The target was fructose-bisphosphate aldolase from Lachnospiraceae, a glycolytic enzyme that splits a six-carbon sugar phosphate in two.

Target sequence: MVIALKNILDIAESKNMAIAAFNATSLEGIMAVIEAAQEEDTPVILQFANAAHGKYVPLDTIGRVMVMLAEEAKVPVCVHLDHGDNFDEIKKALDIGFSSIMYDGSALSFKENVANTIYAKVLADQYAAGVEAELGAMGAEGAEDNIMGAYTDPELAKIFVEETGIDALAASFGTVHGIYKSEPKLDFERIEKIRELTGVPVVMHGGSGISDGDFRKCIDRGVRKINFYTYAAKFAGDAIRQMAADTSGNLYSHDIFVQARQSMKQTYKDAIKIFKNR

The site lay on the target's helices and combined hydrophobic and charged side chains. The binder was a 64-residue minibinder with two helices joined by a loop.

Starting binder sequence: MSKKELEFKLDLAELKIKIIIKLINNPDKDDEKIEKAARKYYEHFVKKKENLQKELDKFKEEEK

Predicted starting complex, target first:
């Protein structure tokens, strides 16, 4: 059953949990996401990052399979375009039947990010689809911070949401792209202030290296969507390597795909259990 | 509202007008609903710009 971004995040808000947002790059990946969500009896966000993963499979192809299988799912599924990088791609995802899109203007000036997010919002509204956007280092960070994307300014976040009307805000509060230099230090109070001032759910990007306890603290303060993919892909690769080492005869591709699907499913179930915030 | 805040909001209104014109002029836009919605946003942003300009003009009068 396909549902819009606002509706799935309202469920998360009512239960003080975060919805897992899992990227898929294959049929087996889609099935693993949906099966994990059904076995855990929870809503899920099924997403595709065309800019990063379109080289593996075209949006037009995988997106149609995503919508089809989400419609048949026994749990609510939000079908989401992750990190939308141009308006034509966003329009295409909406035409396919995606119930949510992200416009990623985080590298733009504040004013340009607002304006471009409005373009995306006007498009998405015509499909009754939700909009996520991102506000990062382009806020009023102190002079001591020389790294773009460090922490989101809650007062600027308030203005951004008021001017754009988005449904969810991806914010920076200590997570970074890539590998952490040391143990991550998250600004949990900033999450809470952003949630209070904007009135919308907070989205967490870049969870690699975050402890279970820190995930729960983020959720308690207003994170309602957590993007998670890399460990699932890595662990599936590890499982395939072990399968190859253990196989003395023919190794058929369909057996590899089944192994990858089962590995990803288990990783997704483990993440869902943490994000339920019990 | 301060003069700086008015100038900031005026700049923002200009960018909103520019981006909505881009949407109206998109050649792949065959959907009548999208065009109609975009033209409503255009009218709204133009009106907002006019109101902000009037408020800014009050500061110019005070500077005389």
């Amino acid at each position: 059953m396909v549902i819009a971004l606002k509706n799935i995040l309202d469920i998360a808000e009512s239960k003080n949990m975060a919805i897992a947002a899992f990227n898929a790059t294959s049929l087996e990946g889609i099935m693993a996401v949906i099966e994990a969500a059904q076995e855990e009896d929870t809503p899920v966000i099924l997403q595709f990052a065309n800019a990063a993963h379109g080289k593996y499979v075209p949006l037009d192809t995988i997106g149609r399979v995503m919508v089809m299988l989400a419609e048949e799912a026994k749990v609510p599924v939000c079908v989401h375009l992750d990190h939308g990088d141009n308006f034509d791609e966003i329009k295409k995802a909406l035409d396919i039947g995606f119930s949510s899109i992200m416009y990623d203007g985080s590298a733009l000036s504040f004013k340009e990010n607002v304006a471009n997010t409005i373009y995306a919002k006007v498009l998405a509204d015509q499909y009754a689809a939700g909009v996520e956007a991102e506000l990062g280092a382009m806020g009023a960070e102190g002079a001591e911070d020389n790294i773009m994307g460090a922490y989101t300014d809650p007062e600027l976040a308030k203005i951004f949401v008021e001017e754009t009307g988005i449904d969810a805000l991806a914010a920076s509060f200590g997570t970074v792209h890539g590998i952490y230099k040391s143990e991550p230090k998250l600004d949990f109070e900033r999450i809470e202030k952003i949630r209070e001032l904007t009135g919308v759910p907070v989205v967490m990007h870049g969870g690699s290296g975050i402890s279970d306890g820190d995930f729960r603290k983020c959720i308690d303060r207003g994170v309602r969507k957590i993007n998670f993919y890399t460990y699932a892909a890595k662990f599936a690769g590890d499982a395939i390597r072990q399968m190859a080492a253990d196989t003395s005869g023919n190794l058929y591709s369909h057996d590899i795909f089944v192994q990858a699907r089962q590995s990803m499913k288990q990783t997704y179930k483990d993440a869902i259990k943490i994000f339920k915030n019990r | 509202m301060s003069k700086k805040e008015l100038e900031f909001k005026l700049d923002l209104a200009e960018l909103k007008i520019k981006i909505i014109i881009k949407l109206i002029n998109n050649p792949d836009k065959d959907d009548e609903k999208i065009e109609k919605a975009a033209r409503k946003y255009y009218e709204h942003f133009v009106k907002k710009k006019e109101n902000l300009q009037k408020e800014l003009d009050k500061f110019k009068e005070e500077e005389k």

Along the site, the target presented Phe110, Lys111, Val114, Ile118, Tyr119, Val122 and Leu123, flanked by Lys91 and by Ile159, Glu162 and Glu163. Residues numbered above 64 always belong to the target, and all lower numbers here belong to the binder. None of these binders was made or assayed, and every structure and outcome is a prediction. Each design was built on, and compared with, the best one so far, called the parent.

## Design 1: position 8

Changing phenylalanine 8 to histidine, in the first helix, sharply decreased predicted affinity. The binder's Phe8 had rested against the target's Phe110 and Lys111, whereas histidine reached only the lysine. The smaller, more polar ring was probably a poor partner for the hydrophobic face of Phe110.

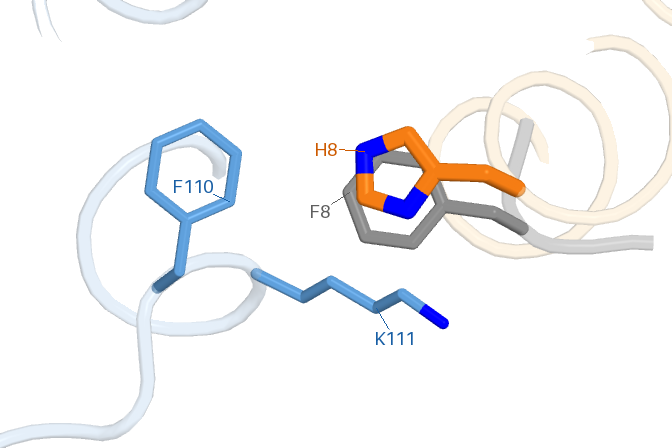
Phenylalanine 8 to histidine beside Phe110 and Lys111, with the old side chain in gray, the new one in orange and the target's residues in blue. The close-ups each come from a single predicted structure, whose polar contacts are dashed; the text goes by what most predictions agree on, which may be fewer bonds.

## Design 2: position 34

With isoleucine 34 to leucine, in the second helix, the design ranked lower than the parent. Both side chains touched the target's Leu123 and Gln126, but leucine traded the contact with Lys91 for one with Val122. Since the two are alike in size and hydrophobicity, the position of the branch may have mattered.

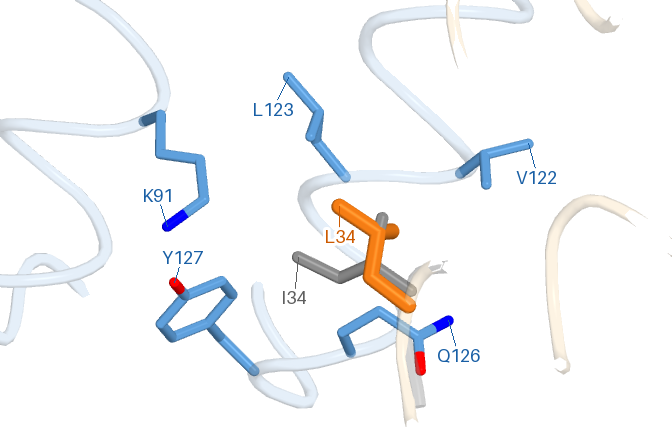
Isoleucine 34 to leucine, shown with the target's Lys91, Val122, Leu123, Gln126 and Tyr127.

## Design 3: position 45

Phenylalanine 45 to proline gave a design that was far inferior by the score. Phe45, in the second helix, had lain against the target's Ile118, and with proline the binder could not be placed reliably. Proline removes the aromatic ring and cannot donate a helical backbone hydrogen bond, so either lost packing or a distorted helix could have been responsible.

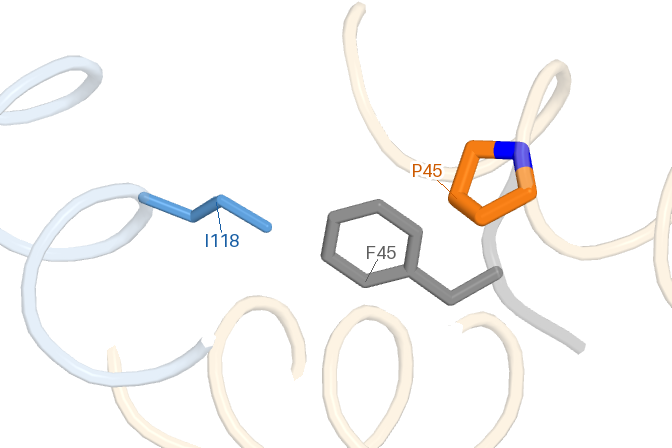
Phenylalanine 45 to proline near the target's Ile118.

## Design 4: position 9

Lysine 9 to arginine, in the first helix, increased predicted affinity. Lysine had formed a salt bridge with the target's Glu163. Arginine kept it, added one with Glu162 and lay against Ile159, probably because its longer reach and broad guanidinium group could span neighboring carboxylates.

The binder's Phe8 also gained contact with Ile159, Leu12 with Phe110 and Ala37 with Gln126, while Lys22 left Tyr119. This design became the parent.

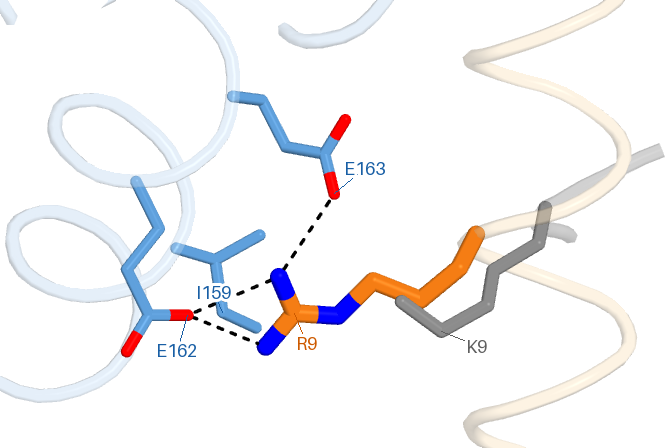
Lysine 9 to arginine with the target's Ile159, Glu162 and Glu163.

## Design 5: positions 16 and 34

Lysine 16 to phenylalanine, together with isoleucine 34 to tryptophan, was expected to give a much weaker binder. In the first helix, Lys16 had touched the target's Ile118 and held Glu163 through both a salt bridge and a hydrogen bond to its backbone. Phenylalanine retained only the Ile118 contact.

The bulky Trp34 kept Leu123 but exchanged Lys91 and Gln126 for Tyr119. The binder's Leu23 also lost Val122, and Asn26 lost its hydrogen bond to Tyr119. Either the missing charge or the added bulk could explain the decline.

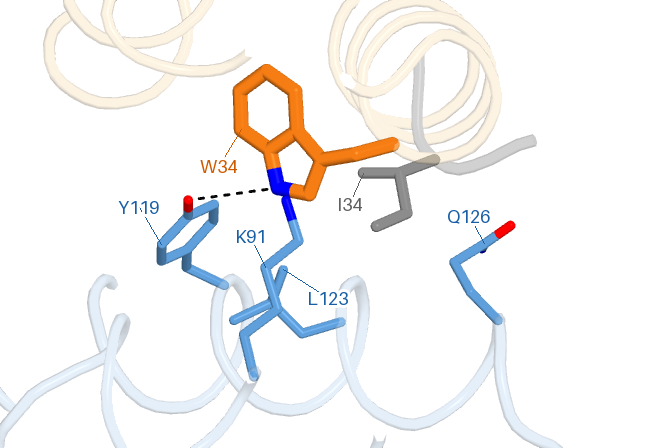
Isoleucine 34 to tryptophan among the target's Lys91, Tyr119, Leu123 and Gln126.

## Design 6: positions 23 and 37

The design combining leucine 23 to tyrosine with alanine 37 to glutamate ranked far lower. Late in the first helix, Tyr23 kept leucine's contacts with the target's Tyr119 and Val122 and added Leu123. In the second helix, Ala37 had touched Gln126, but glutamate instead sat against the negatively charged Asp125.

Charge repulsion was a plausible cause, although the tyrosine may have contributed. Packing between the binder's Lys16 and Glu163, and between Ile34 and Lys91, was also lost.

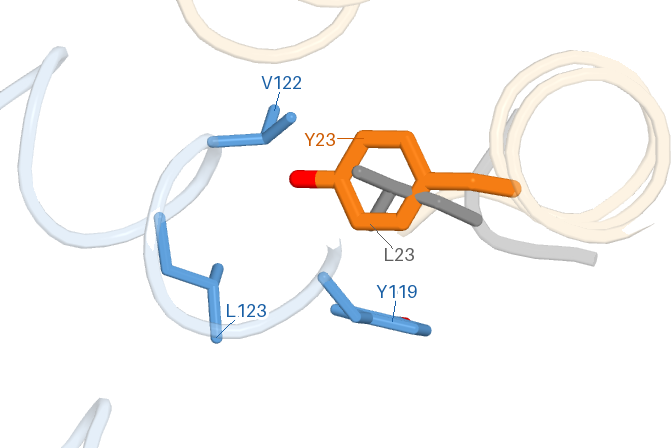
Leucine 23 to tyrosine with the target's Tyr119, Val122 and Leu123.

## Design 7: position 9

Predicted affinity decreased when arginine 9 was changed to aspartate. The short, negative side chain held no lasting contact, giving up Ile159 and the salt bridges to the target's Glu162 and Glu163. Nearby, the binder's Phe8 lost Ile159, Leu12 lost Phe110 and Lys16 lost its backbone hydrogen bond to Glu163.

New contacts from Ile19 to Phe87 and Asn116, and a salt bridge from Asp28 to Lys91, evidently did not compensate. The acidic patch appeared to need a positive partner.

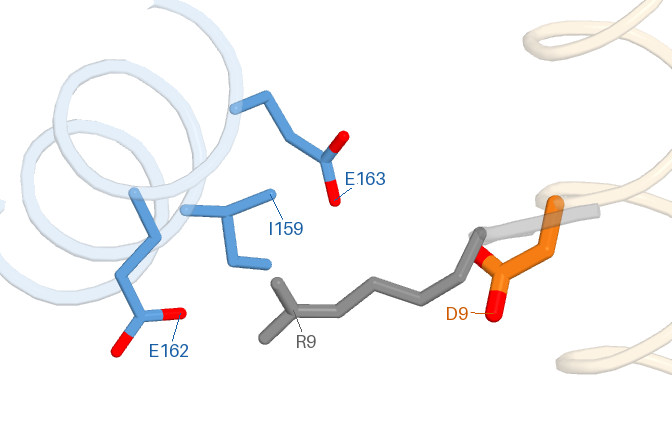
Arginine 9 to aspartate beside the target's Ile159, Glu162 and Glu163.

## Design 8: positions 9 and 38

Arginine 9 to histidine plus alanine 38 to isoleucine proved greatly inferior by the score. No dependable binding arrangement emerged, so the new contacts could not be read. Histidine is shorter than arginine and mostly neutral, making it an unlikely substitute at the target's glutamates. Ala38, in the second helix, had only grazed Val122, and isoleucine might have crowded that spot. The two effects could not be separated.

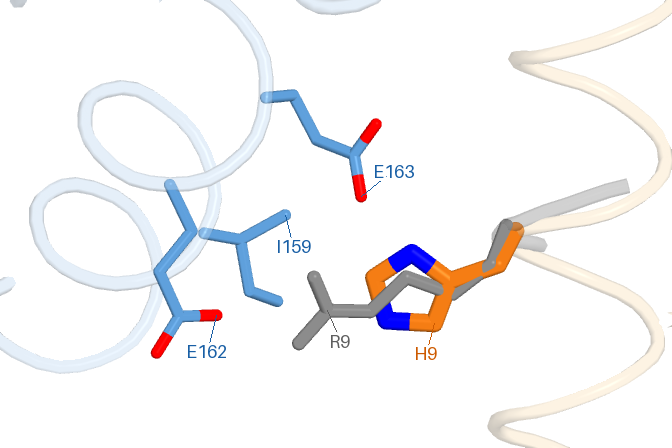
Arginine 9 to histidine near the target's Ile159, Glu162 and Glu163.

## Design 9: positions 15 and 37

With leucine 15 to alanine and alanine 37 to glycine, the design was expected to be a stronger binder. Ala15, in the first helix, still touched the target's Lys111, as leucine had. Gly37 only skimmed Val122 and Gln126, where alanine had rested against Gln126. The binder's Lys16 gained Val114, while Phe8 lost Lys111.

Smaller side chains may have let the helices settle more comfortably, but the contacts offered no clear explanation, and neither change was tried alone. Both were carried forward in the new parent.

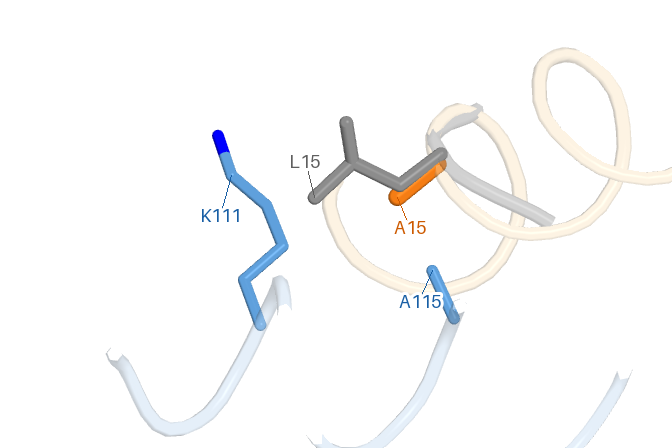
Leucine 15 to alanine with the target's Lys111 and Ala115.

## Design 10: position 38

Alanine 38 to lysine ranked lower than the parent. Like alanine, lysine only brushed the target's Val122. The binder's Asp28 gained a salt bridge with Lys91, but Ile20 lost Ile118 and Asn26 lost its hydrogen bond to Tyr119. The long side chain may have shifted the fit without finding a partner of its own.

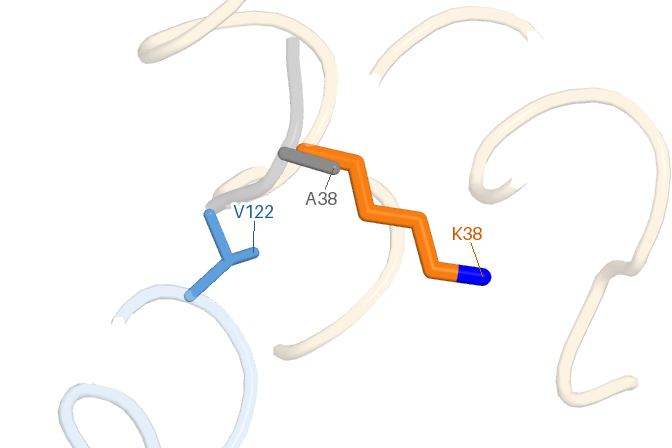
Alanine 38 to lysine near the target's Val122.

## Design 11: position 31

Aspartate 31 to glutamate, in the loop, left predicted affinity essentially unchanged. Aspartate had scarcely reached the target's Lys91 and Tyr127. The longer glutamate formed a salt bridge with the former and a hydrogen bond with the latter, and the binder's Ile20 gained Val122. However, Glu31 also approached the negative Asp95, which may have offset those gains. The parent was retained.

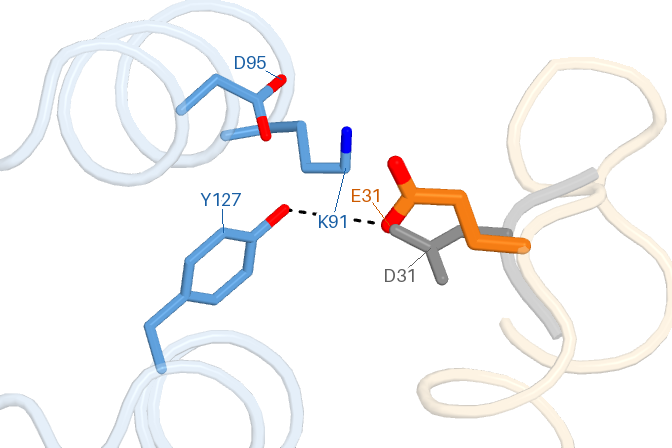
Aspartate 31 to glutamate with the target's Lys91, Asp95 and Tyr127.

## Design 12: positions 11 and 20

Aspartate 11 to glutamate and isoleucine 20 to valine, both in the first helix, together ranked level with the parent and were not kept. Glu11 lost aspartate's salt bridge and close contact with the target's Lys111. Val20 only grazed Ile118 and Val122, whereas isoleucine had sat firmly against Ile118.

The binder's Ile19 picked up Ile118, perhaps compensating, while Lys16 stopped packing against Glu163. The Asp11 salt bridge seemed dispensable in this combination.

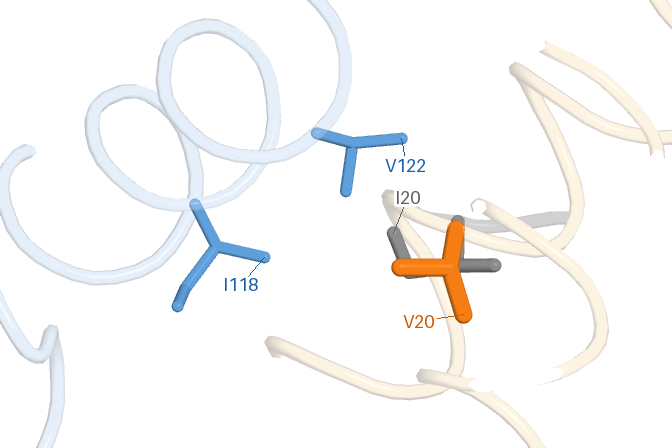
Isoleucine 20 to valine beside the target's Ile118 and Val122.

## Design 13: position 22

By the score, lysine 22 to glutamine was about equal to the parent, which stayed in place. Neither side chain at this first-helix position engaged the target persistently, which probably explains why losing the charge mattered little. A new hydrogen bond from the binder's Lys33 to the backbone of Gln126 brought no evident benefit.

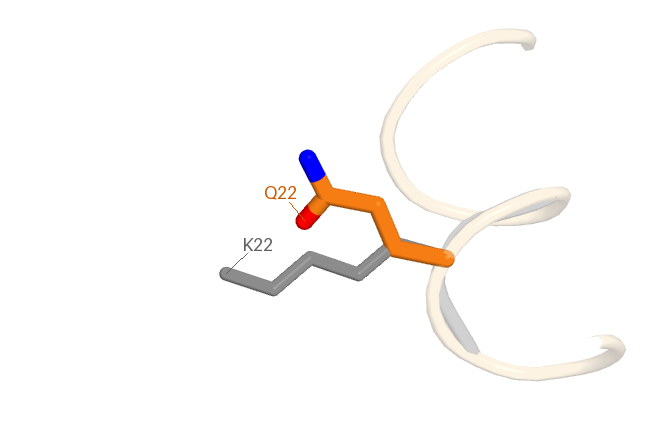
Lysine 22 to glutamine, with no target residue near enough to be drawn.

## Design 14: positions 19 and 57

A design carrying isoleucine 19 to alanine and aspartate 57 to valine was expected to bind about as strongly as the parent. Ala19 kept the target's Ala115 but lost Tyr119. Position 57, late in the second helix, had no lasting target contact before or after.

Elsewhere, the binder's Ile20 gained Val122, Ile34 gained Tyr127 and Asp31 formed a salt bridge with Lys91, while Lys16 lost its packing against Glu163. These shifts may have balanced out. Neither change was carried forward.

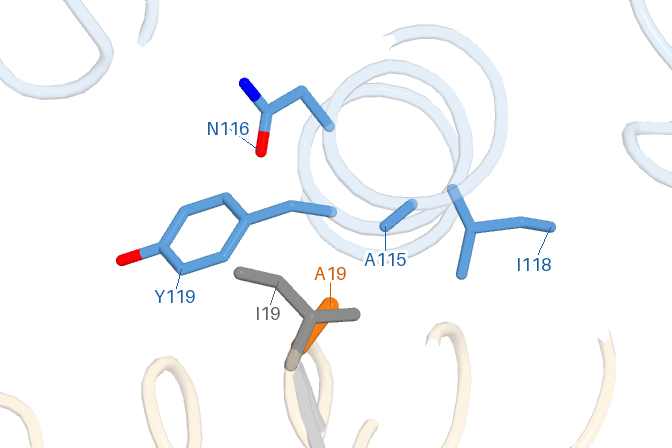
Isoleucine 19 to alanine with the target's Ala115, Asn116, Ile118 and Tyr119.

## Design 15: positions 8 and 31

Predicted affinity held steady with phenylalanine 8 to leucine and aspartate 31 to glutamate, and the parent was kept. Leucine preserved the contacts with the target's Phe110 and Ile159, while Glu31 again paired with Lys91 close to Asp95. The binder's Glu5 gained Ile159, and Arg9 came near the similarly charged Lys158.

Because glutamate 31 had been neutral alone, leucine appeared to be an adequate substitute. Set beside the histidine result, this suggested that position 8 needed hydrophobicity more than a ring.

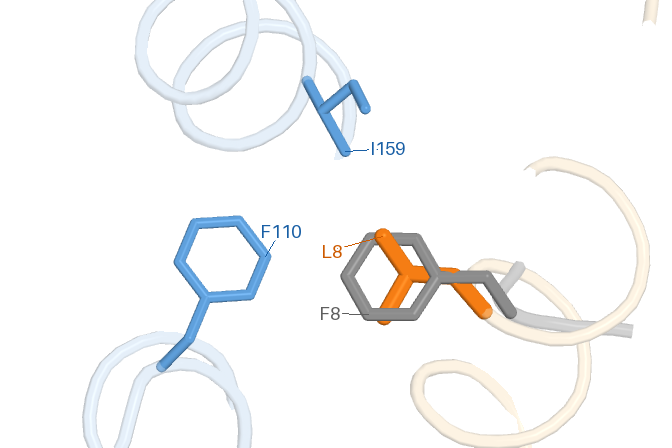
Phenylalanine 8 to leucine against the target's Phe110 and Ile159.

## Design 16: positions 9 and 23

Pairing arginine 9 to alanine with leucine 23 to tyrosine produced a design that ranked lower. Alanine lost arginine's hold on the target's Ile159, Glu162 and Glu163. Tyr23 kept Tyr119 and Val122 and added a hydrogen bond to the Tyr119 backbone, while the binder's Asn26 lost its bond to that residue and Ile19 gained Asn116.

The missing salt bridges were a likely cause, consistent with design 7. Tyrosine 23 was never tried alone, so its share remained uncertain.

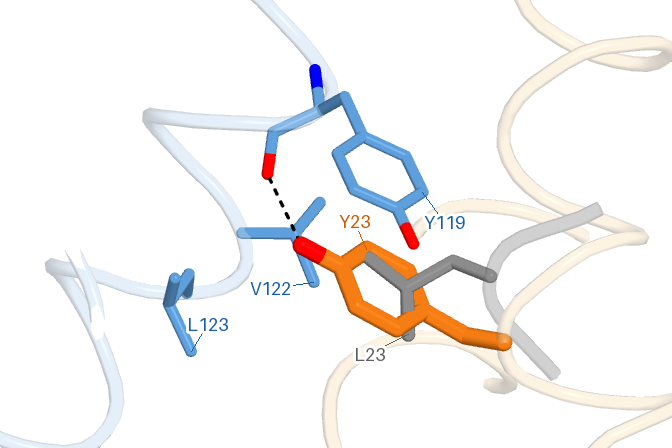
Leucine 23 to tyrosine alongside the target's Tyr119, Val122 and Leu123.

## Design 17: position 29

Lysine 29 to tryptophan, in the loop, made no appreciable difference to predicted affinity and was not adopted. Lysine had touched the target's Leu123, and tryptophan extended this to Lys91 and Tyr119. The binder's Ile20 also gained Val122, and Leu23 gained Leu123. The contacts did not explain why this broader packing brought no benefit.

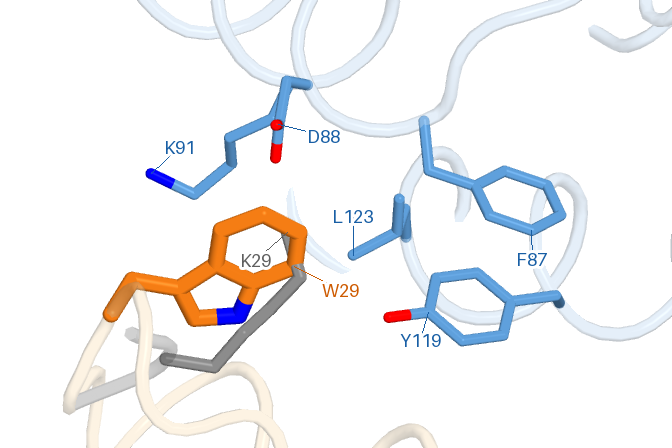
Lysine 29 to tryptophan with the target's Phe87, Asp88, Lys91, Tyr119 and Leu123.

## The best design

Design 9 was the best overall, carrying lysine 9 to arginine, leucine 15 to alanine and alanine 37 to glycine. It ranked far higher than the starting binder, and its interface was predicted with confidence.

Final binder sequence: MSKKELEFRLDLAEAKIKIIIKLINNPDKDDEKIEKGARKYYEHFVKKKENLQKELDKFKEEEK

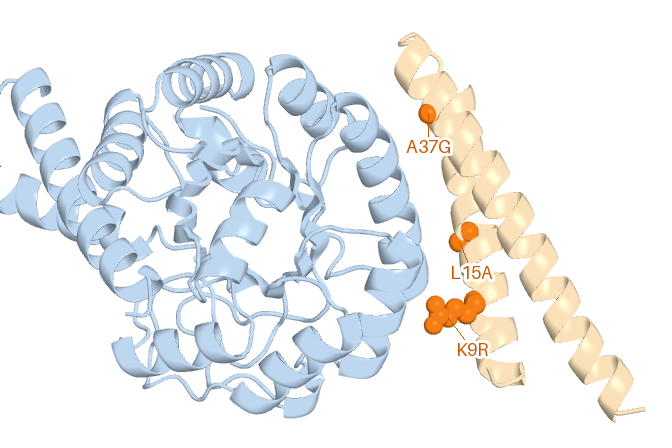
The final complex, with the target in pale blue, the binder in pale orange and the side chains that differ from the start as orange spheres.

## What this target wants

The predictions favored a long, positive side chain at binder position 9, with arginine the best of those tried against the target's Glu162 and Glu163. Beside it, they favored a hydrophobic residue at position 8, either phenylalanine or leucine, against Phe110 and Ile159. Lys16 also engaged Glu163, though it was never changed alone.

Farther along, the modelled interface rested on hydrophobic packing: Leu12 against Phe110 and Val114, Leu23 against Tyr119 and Val122, Ile34 against Leu123, and Phe45 against Ile118. Tyr41 touched Val122 and hydrogen-bonded to Asp125, although neither it nor Leu12 was varied. Isoleucine was preferred to leucine at position 34. Small residues were favored at positions 15 and 37 as a pair, and alanine over lysine at 38.

The predictions argued against histidine at position 8, aspartate at 9 and proline at 45, and less directly against an acidic residue at 37, next to the target's Asp125. Extra contacts from loop positions 29 and 31 brought no predicted gain in affinity.